# A nanobody on the helical surface of cingulin

The surface covered by this nanobody was largely helical, with a short loop at one edge, and mixed acidic side chains with aliphatic and aromatic ones. It belonged to a Streptococcus sequence designated cingulin, possibly one domain of the protein. All structures and binding outcomes here were computed, and none was checked by experiment.

Target sequence: MGMNDSLEEKYKQDIMNIEKVEESLDFMRQDAFRKTDMMIEELLYYTRNQSSNELYPIIHQMNANVEEFNLYLINRIHRLQDEKEEITAKYRKELEQLEEERRKQKREENL

Starting nanobody: QVQLQESGGGLVQAGGSLRLSCAASGNIFGFHFMGWYRQAPGKEREFVAAIIGSGITIYADSVKGRFTISRDNAKNTVYLQMNSLKPEDTAVYYCASGYLKYWGQGTQVTVSS

Predicted structure:
């Protein structure tokens, strides 16, 4: 009860903490796209009576910036997913070791 | 690697129509911008149209009212509907994504008078 329950609670807390960060990063990613689109629409409105030729390089740079930010955040999310897999594997291994030690103690008591 | 493949070019009479397609494959995460550029012989490549985000569209002045860009997100494909074609629209049309990082091979559009 004690050691296995404590190990499980730490595992659950570690996973929950990572998942909260994942959700925050995904929100930031979606929010950056939404804000960039709003800025582009505003720019198009303010320049609606002018030639488009000077406008598209500016819009290209705005999109390049948000796409780079998006790729940065996606890569962070993937690393967090890898970290969850590592934490899960470590937890399973520690559980197996605790069960093996319990079985060894049981055998020694019967001798 | 991202790969872009254009199709739909050809020879058409002035006043005619063509529809270009650009299919994207590979890792396409974060392609918020998809666009069309064209290059006529002896000229620099120029912007034609782009679609951004959920549907924001931008057109060069020379094609406004005649060309329509659209996107099918399920197929990762962008389209350029070209109506009322003029001889000055003759060019190789290129699809682009990202900050002009990814380009297709181009498709020839020839408009005869």
């Amino acid at each position: 009860m004690g050691m296995n329950d404590s190990l499980e609670e730490k595992y659950k807390q570690d996973i929950m903490n990572i998942e909260k960060v994942e959700e925050s990063l995904d929100f930031m990613r979606q929010d950056a796209f939404r804000k960039t689109d709003m800025m582009i629409e505003e720019l198009l409105y303010y320049t609606r009576n002018q030639s488009s030729n000077e406008l598209y390089p500016i819009i290209h740079q705005m999109n390049a910036n948000v796409e780079e930010f998006n790729l940065y955040l996606i890569n962070r999310i993937h690393r967090l997913q890898d970290e969850k897999e590592e934490i899960t594997a470590k937890y399973r291994k520690e559980l197996e070791q605790l069960e093996e030690e319990r079985r060894k103690q049981k055998r020694e008591e019967n001798l | 690697q991202v790969q872009l493949q254009e199709s739909g070019g050809g020879l058409v009479q002035a006043g005619g129509s063509l529809r270009l397609s650009c299919a994207a494959s590979g890792n396409i995460f974060g392609f918020h911008f998809m666009g069309w550029y064209r290059q006529a012989p002896g000229k620099e490549r120029e912007f034609v149209a782009a679609i951004i985000g959920s549907g924001i569209t931008i057109y060069a002045d020379s094609v406004k009212g005649r060309f329509t860009i659209s996107r099918d997100n399920a197929k990762n494909t962008v389209y350029l509907q070209m109506n009322s074609l003029k001889p000055e629209d003759t060019a190789v049309y290129y699809c682009a994504s990202g900050y002009l990082k990814y380009w297709g091979q181009g498709t020839q559009v020839t408009v005869s008078s």

Numbering runs sequentially along each chain and follows no antibody scheme. Each candidate was made from the best design so far, initially the starting nanobody, and compared with it.

## 1. F33->I

Once F33->I was introduced in CDR1, the predicted interaction weakened. The binder's phenylalanine had rested against target H60 and N63, with a backbone hydrogen bond to E67. The candidate could not be placed reliably, but a shorter, branched side chain may have covered this patch less well than a flat ring. The edit was dropped.

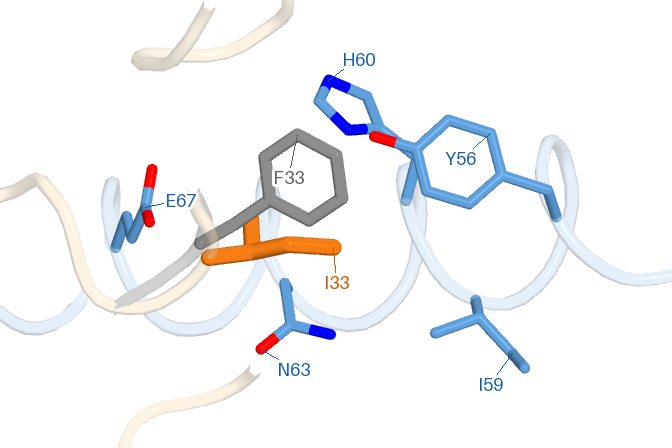
F33->I near target H60, N63 and E67, with the old side chain gray, the new one orange and target residues blue. Here and below, any dashes link polar atoms that lie close in one sampled model; only those that persist from model to model count as bonds in the text.

## 2. I56->Q, T57->Q and G98->I

Carrying I56->Q and T57->Q in CDR2 and G98->I in CDR3, the binder formed a weaker modelled interaction than the best design so far. Its I56 had lain against target D37 and E41, while T57 grazed target L44 and G98 grazed E67. No dependable pose emerged, and the loss could not be traced to one edit. None was kept.

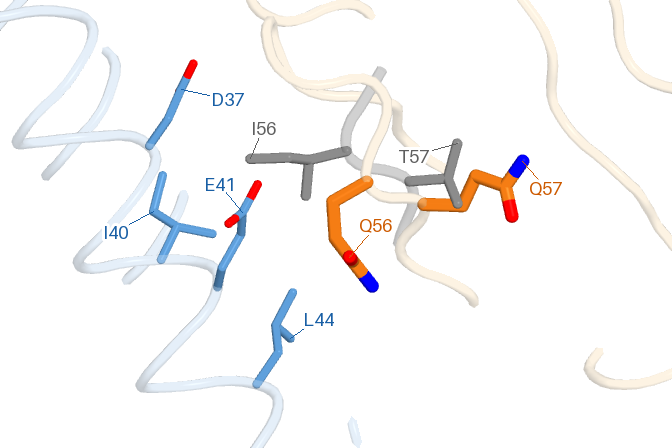
I56->Q and T57->Q near target D37, I40, E41 and L44.

## 3. H32->R

H32->R in CDR1 was predicted to reduce affinity. The histidine had fitted against the target's F33 and E67, hydrogen-bonding to D37 and, through its backbone, to E67. Arginine might seem suited to acidic neighbors, yet its placement was uncertain, suggesting that the compact ring mattered more than added charge. Histidine stayed.

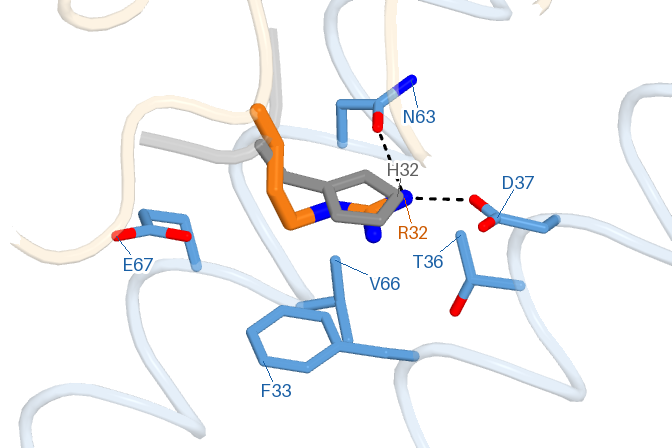
H32->R near target F33, D37 and E67.

## 4. F31->Y, I52->V and Y59->L

F31->Y in CDR1, with I52->V and Y59->L in CDR2, gave what was predicted to be a poorer binder. Its F31 had lacked a steady partner, I52 had met target I40, and the Y59 backbone had bonded to target S52. Shortening I52 may have loosened a hydrophobic contact, but no edit was isolated and no convincing pose was found. All were discarded.

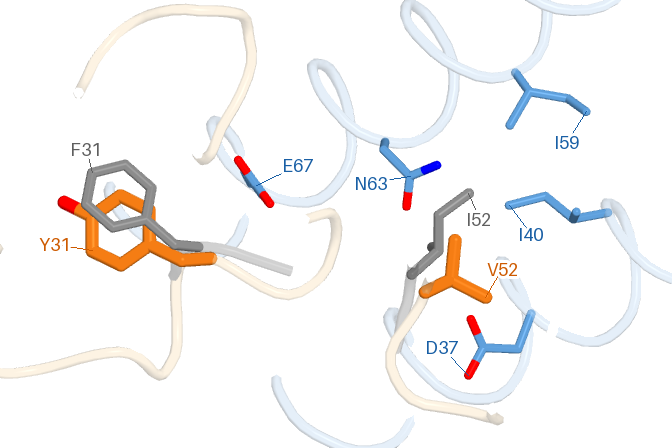
I52->V and F31->Y near target D37, I40, N63 and E67.

## 5. G30->Y, F33->K and I52->S

With G30->Y and F33->K in CDR1 and I52->S in CDR2, the candidate ended up binding far worse in the model. Binder G30 had only brushed target F33, E67 and N70. The other edits put polar groups where nonpolar ones had met target H60, N63 and I40, a plausible cost, though the pose was too uncertain to confirm it. The set was rejected.

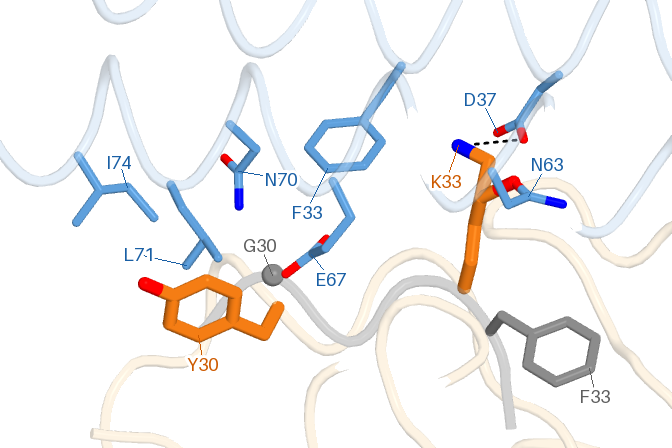
F33->K and G30->Y near target F33, N63, E67 and N70.

## 6. I52->V, G53->S and Y99->R

Once I52->V and G53->S entered CDR2 and Y99->R entered CDR3, the computed interaction weakened. Binder G53 had skimmed target D37, and Y99 had leaned on target H60 and A64. The complex was unresolved, as with each earlier set that altered I52, which cast suspicion on that position without proving it responsible. Nothing was retained.

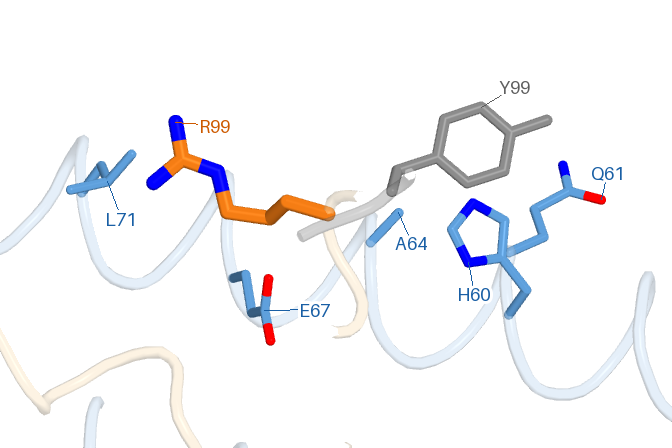
Y99->R near target H60, A64 and E67.

## 7. Y99->S

Carrying Y99->S, the binder roughly matched the best design so far in predicted strength. Serine gave up target H60, touched N63 and A64, and hydrogen-bonded to E67 through both side chain and backbone.

The pose shifted as well. Binder F33 gained target I40 and I59, and the G53 backbone bonded to target D37. Meanwhile binder F47 left target Y56, I58 left target I59, and D61 lost its bond to target S51. Gains and losses apparently balanced, and tyrosine stayed.

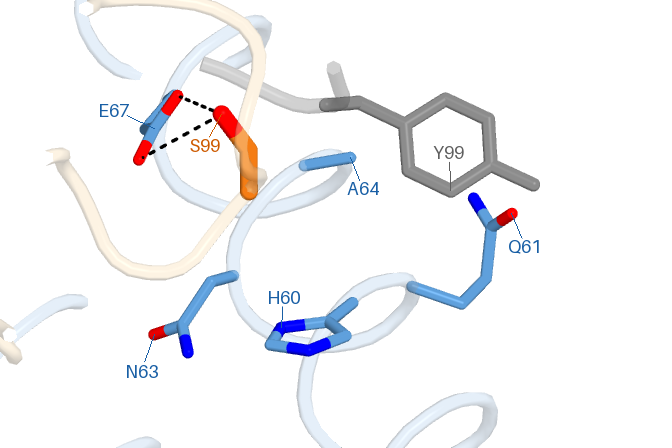
Y99->S near target H60, N63, A64 and E67.

## 8. F31->N, F33->W and Y99->E

F31->N, F33->W and Y99->E together were predicted to preserve affinity. The asparagine barely reached target E67, while tryptophan kept the phenylalanine's contacts and added target I59. Binder S54 also gained a hydrogen bond to target D37. The glutamate kept target A64 but lost H60 and sat near the like charges of E67 and E68, so repulsion may have offset the gains. The set was not adopted.

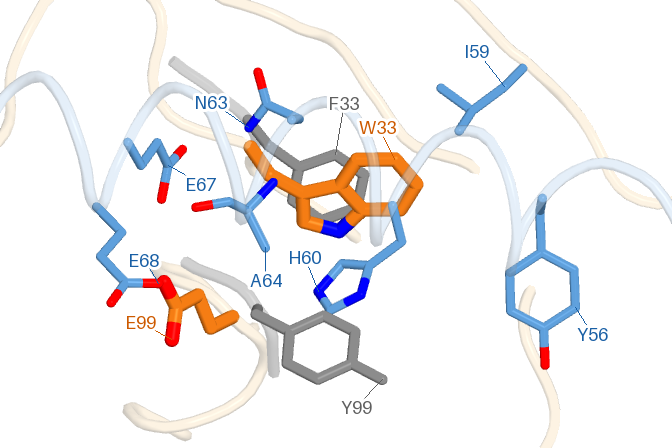
F33->W and Y99->E near target I59, H60, A64, E67 and E68.

## 9. L100->I

L100->I in CDR3 left the binder on par with the best design so far, by prediction. Leucine had touched target H60, whereas isoleucine found no lasting partner. That contact seemed to contribute little, and with nothing gained, leucine remained.

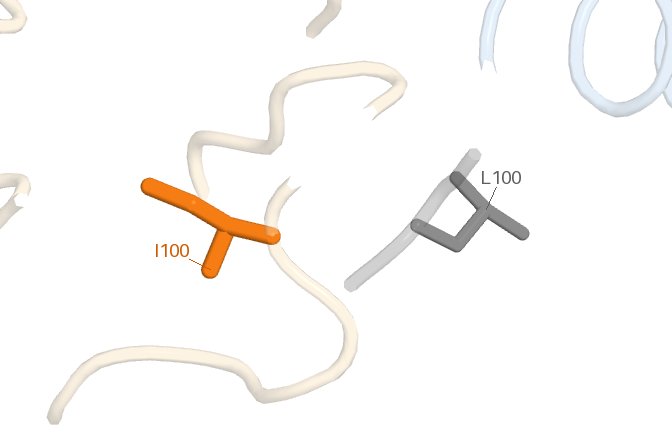
L100->I with the old binder laid onto the new pose and no target residue near enough to draw.

## 10. F33->W, S54->H and G98->Y

With F33->W, S54->H in CDR2 and G98->Y, the candidate ended up binding better in the model. Tryptophan spanned target Y56 and I59 as well as H60 and N63, keeping the backbone bond to E67. Tyrosine lay against target E67 and L71, where glycine had hardly made contact, while histidine lost serine's faint touch on D37. Framework D61 also engaged target N53.

Broader aromatic coverage was a reasonable explanation, although this candidate could not apportion the credit. All three edits were carried forward.

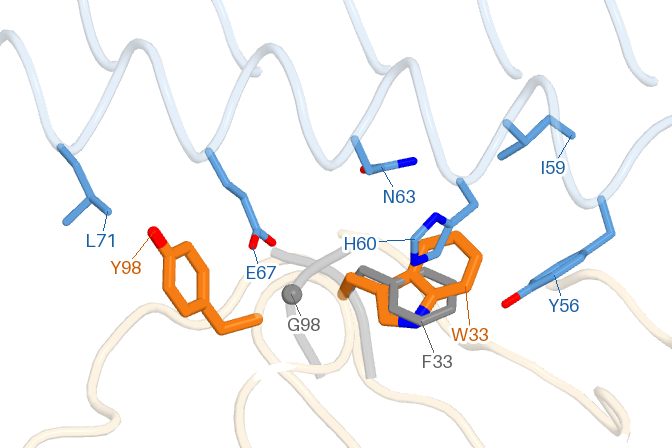
F33->W and G98->Y near target Y56, I59, H60, E67 and L71.

## 11. I52->Q

Once I52->Q was introduced, the predicted interaction weakened sharply, and no trustworthy pose remained. This edit isolated the residue facing target I40. Together with the valine and serine candidates, it suggested that the site needed both the hydrophobicity and the reach of isoleucine, which was kept.

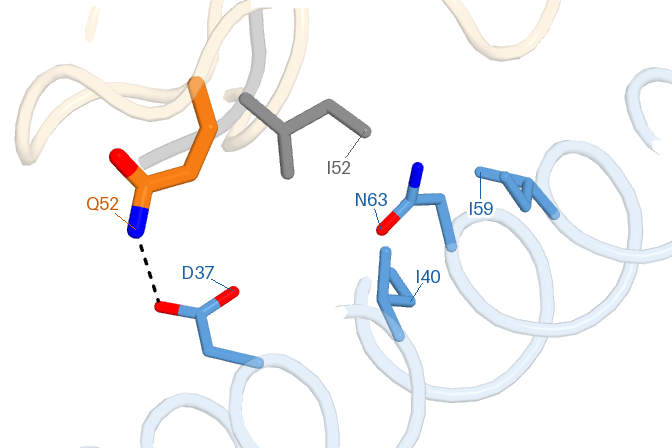
I52->Q near target D37, I40, I59 and N63.

## 12. W33->A, H54->S and Y98->G

Carrying W33->A, H54->S and Y98->G, the binder formed a weaker modelled interaction than the best design so far. Of the tryptophan's partners on the target, alanine retained only N63. Serine grazed target D37 and E41, and glycine gave up the tyrosine's contacts with E67 and L71. Lost aromatic surface probably contributed, and the edits were dropped.

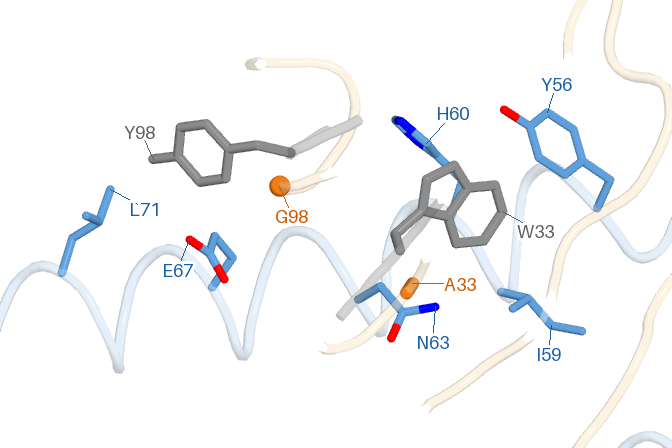
W33->A and Y98->G near target Y56, I59, H60, N63, E67 and L71.

## 13. I58->V

I58->V in CDR2 was predicted to reduce affinity. Isoleucine had loosely touched target L44, L55, Y56 and I59. Valine settled against L44 alone, and binder Y59 lost its backbone bond to target S52. The smaller side chain seemed to underfill this hydrophobic patch and was not kept.

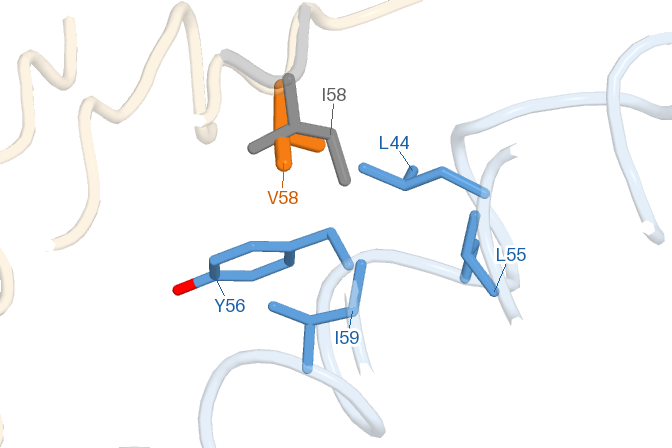
I58->V near target L44, L55, Y56 and I59.

## 14. G55->R

G55->R in CDR2 produced what was predicted to be a better binder. Glycine had made no steady contact, whereas arginine reached target E41 and formed a salt bridge. Pairing charges from an unused position apparently outweighed the loss of binder D61's backbone bond to target N53. This became the best design so far.

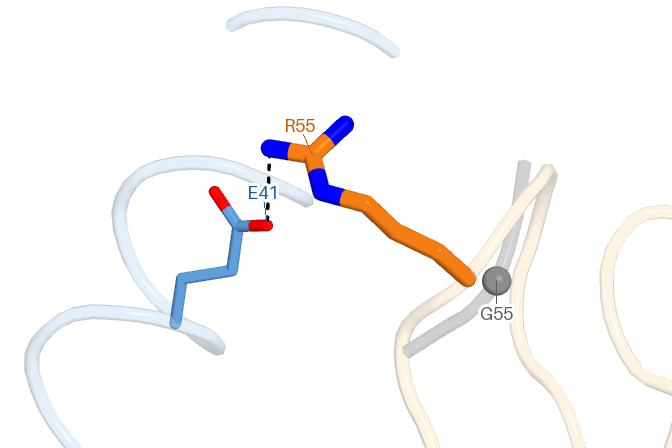
G55->R near target E41.

## 15. W33->F

With W33->F, the candidate ended up binding worse in the model. Phenylalanine kept target Y56, N63 and the backbone bond to E67, but lost I59 and H60. Binder I52 gained target N63 and D61 regained its bond to N53, without making up the difference. This single edit supported a benefit from the larger ring, and tryptophan stayed.

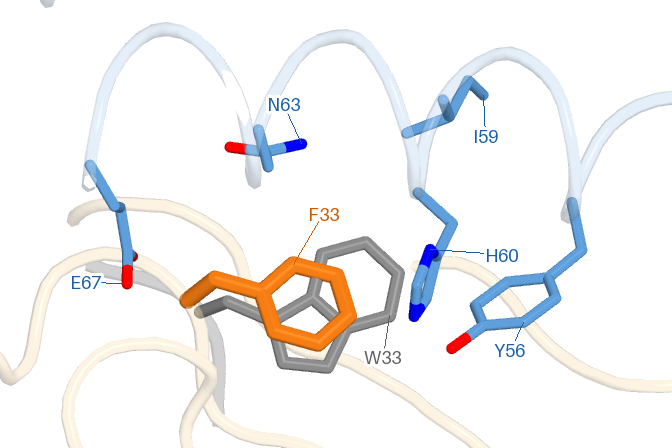
W33->F near target Y56, I59, H60 and N63.

## 16. F29->M, I58->F and Y98->G

Once F29->M in CDR1, I58->F and Y98->G were introduced, the computed interaction weakened greatly. Binder F29 had lacked a steady partner, I58 had rested on target I59, and Y98 had covered target E67 and L71. Without a credible pose, there were no new contacts to explain the decline. The set was discarded.

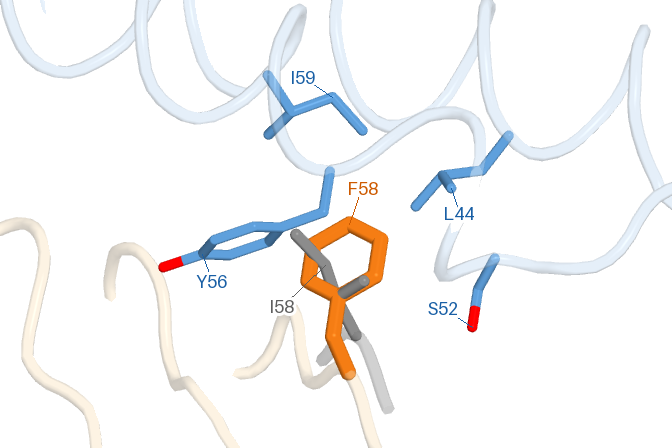
I58->F near target L44, S52, Y56 and I59.

## 17. W33->F, Y99->G and L100->G

Carrying W33->F, Y99->G and L100->G, the binder formed a weaker predicted interaction than the best design so far. Phenylalanine held only target Y56 and N63, losing even the backbone bond to E67. Binder G99 exchanged contact with target A64 for a backbone bond to H60, which G100 scarcely touched. Since W33->F had been unfavorable alone, the glycines' share was unclear. None was kept.

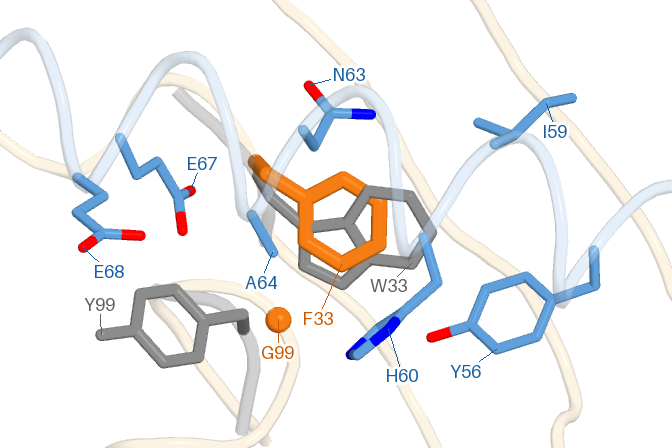
W33->F and Y99->G near target Y56, H60, N63, A64 and E67.

## 18. F29->M

F29->M alone was predicted to preserve affinity. Methionine brushed target E67 and N70, where phenylalanine had made no steady contact, and binder D61 recovered its backbone bond to target N53. The position appeared tolerant, so this edit alone was unlikely to explain candidate 16. It was not adopted.

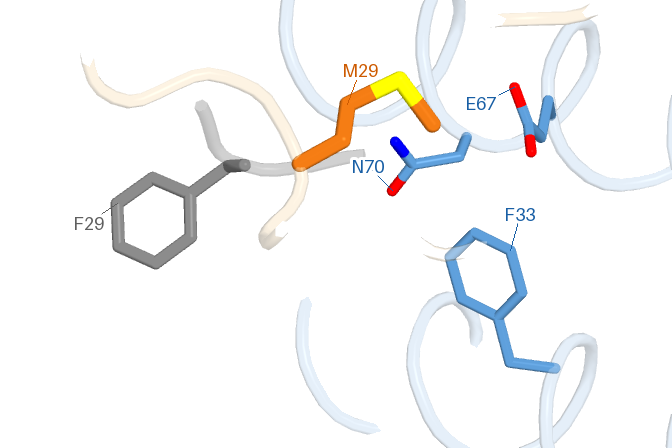
F29->M near target F33, E67 and N70.

## 19. I58->F, Y98->G and K101->Q

I58->F, with Y98->G and K101->Q in CDR3, gave what was predicted to be a better binder. Where isoleucine had met target I59, phenylalanine spread across L44, S52, L55, Y56 and I59. Glycine traded the tyrosine's contacts for a backbone bond to target H60, and neither residue at binder position 101 engaged the target steadily. Binder D61 gained contact with target S52 and Y99 with E67, while L100 left H60.

Fuller coverage of the hydrophobic patch was a plausible cause. However, candidate 16 had shared I58->F and Y98->G and fared far worse, a contrast the contacts did not explain. The edits were kept as a set.

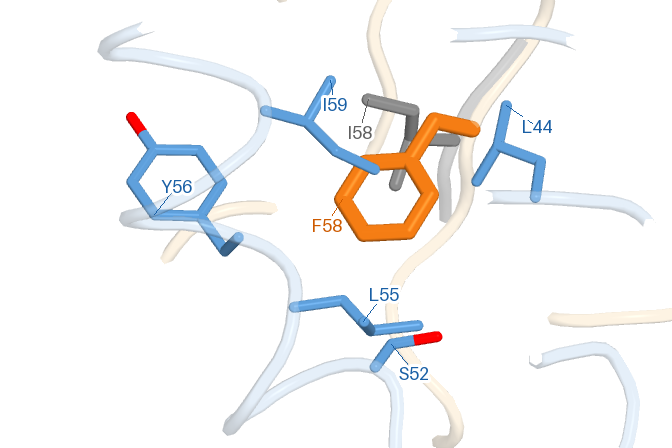
I58->F near target L44, S52, L55, Y56 and I59.

## What the target favored

Candidate 19 was the best overall, with a confidently modelled interface and far better predicted binding than the start. It carried F33->W, S54->H, G55->R, I58->F and K101->Q.

Final nanobody: QVQLQESGGGLVQAGGSLRLSCAASGNIFGFHWMGWYRQAPGKEREFVAAIIGHRITFYADSVKGRFTISRDNAKNTVYLQMNSLKPEDTAVYYCASGYLQYWGQGTQVTVSS

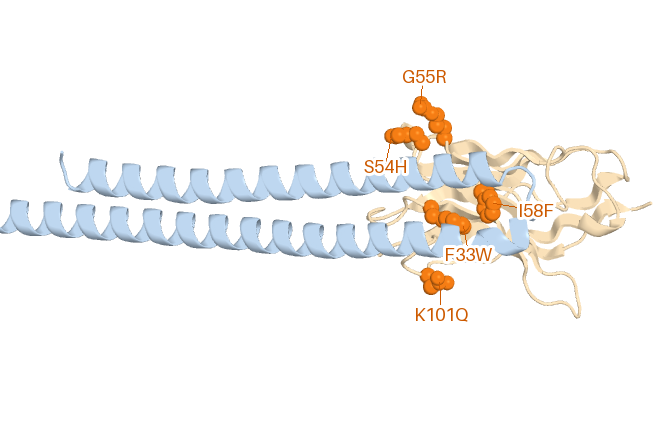
The whole final complex, with the target pale blue, the binder pale orange and side chains that differ from the start as orange spheres.

The predictions favored well-fitted rings and hydrophobic side chains: binder W33 across target Y56, I59, H60 and N63, and binder I52 against target I40. Binder F58 covered the patch around target L44 and L55, though its benefit depended on the accompanying edits. Framework Y37 and F47 also met target Y56, while binder Y59, D61 and K64 hydrogen-bonded to the target around S51 and S52.

Near the target's acidic residues, the predictions were selective. They favored histidine over arginine at binder position 32, beside target D37 and E67. Arginine helped at position 55, although its salt bridge to target E41 was not among the final model's contacts. Binder positions 29, 99 and 100 each tolerated a substitution.

The models argued against shrinking binder positions 33 or 58, making position 52 polar or shorter, and, more tentatively, placing an acid beside target E67 and E68.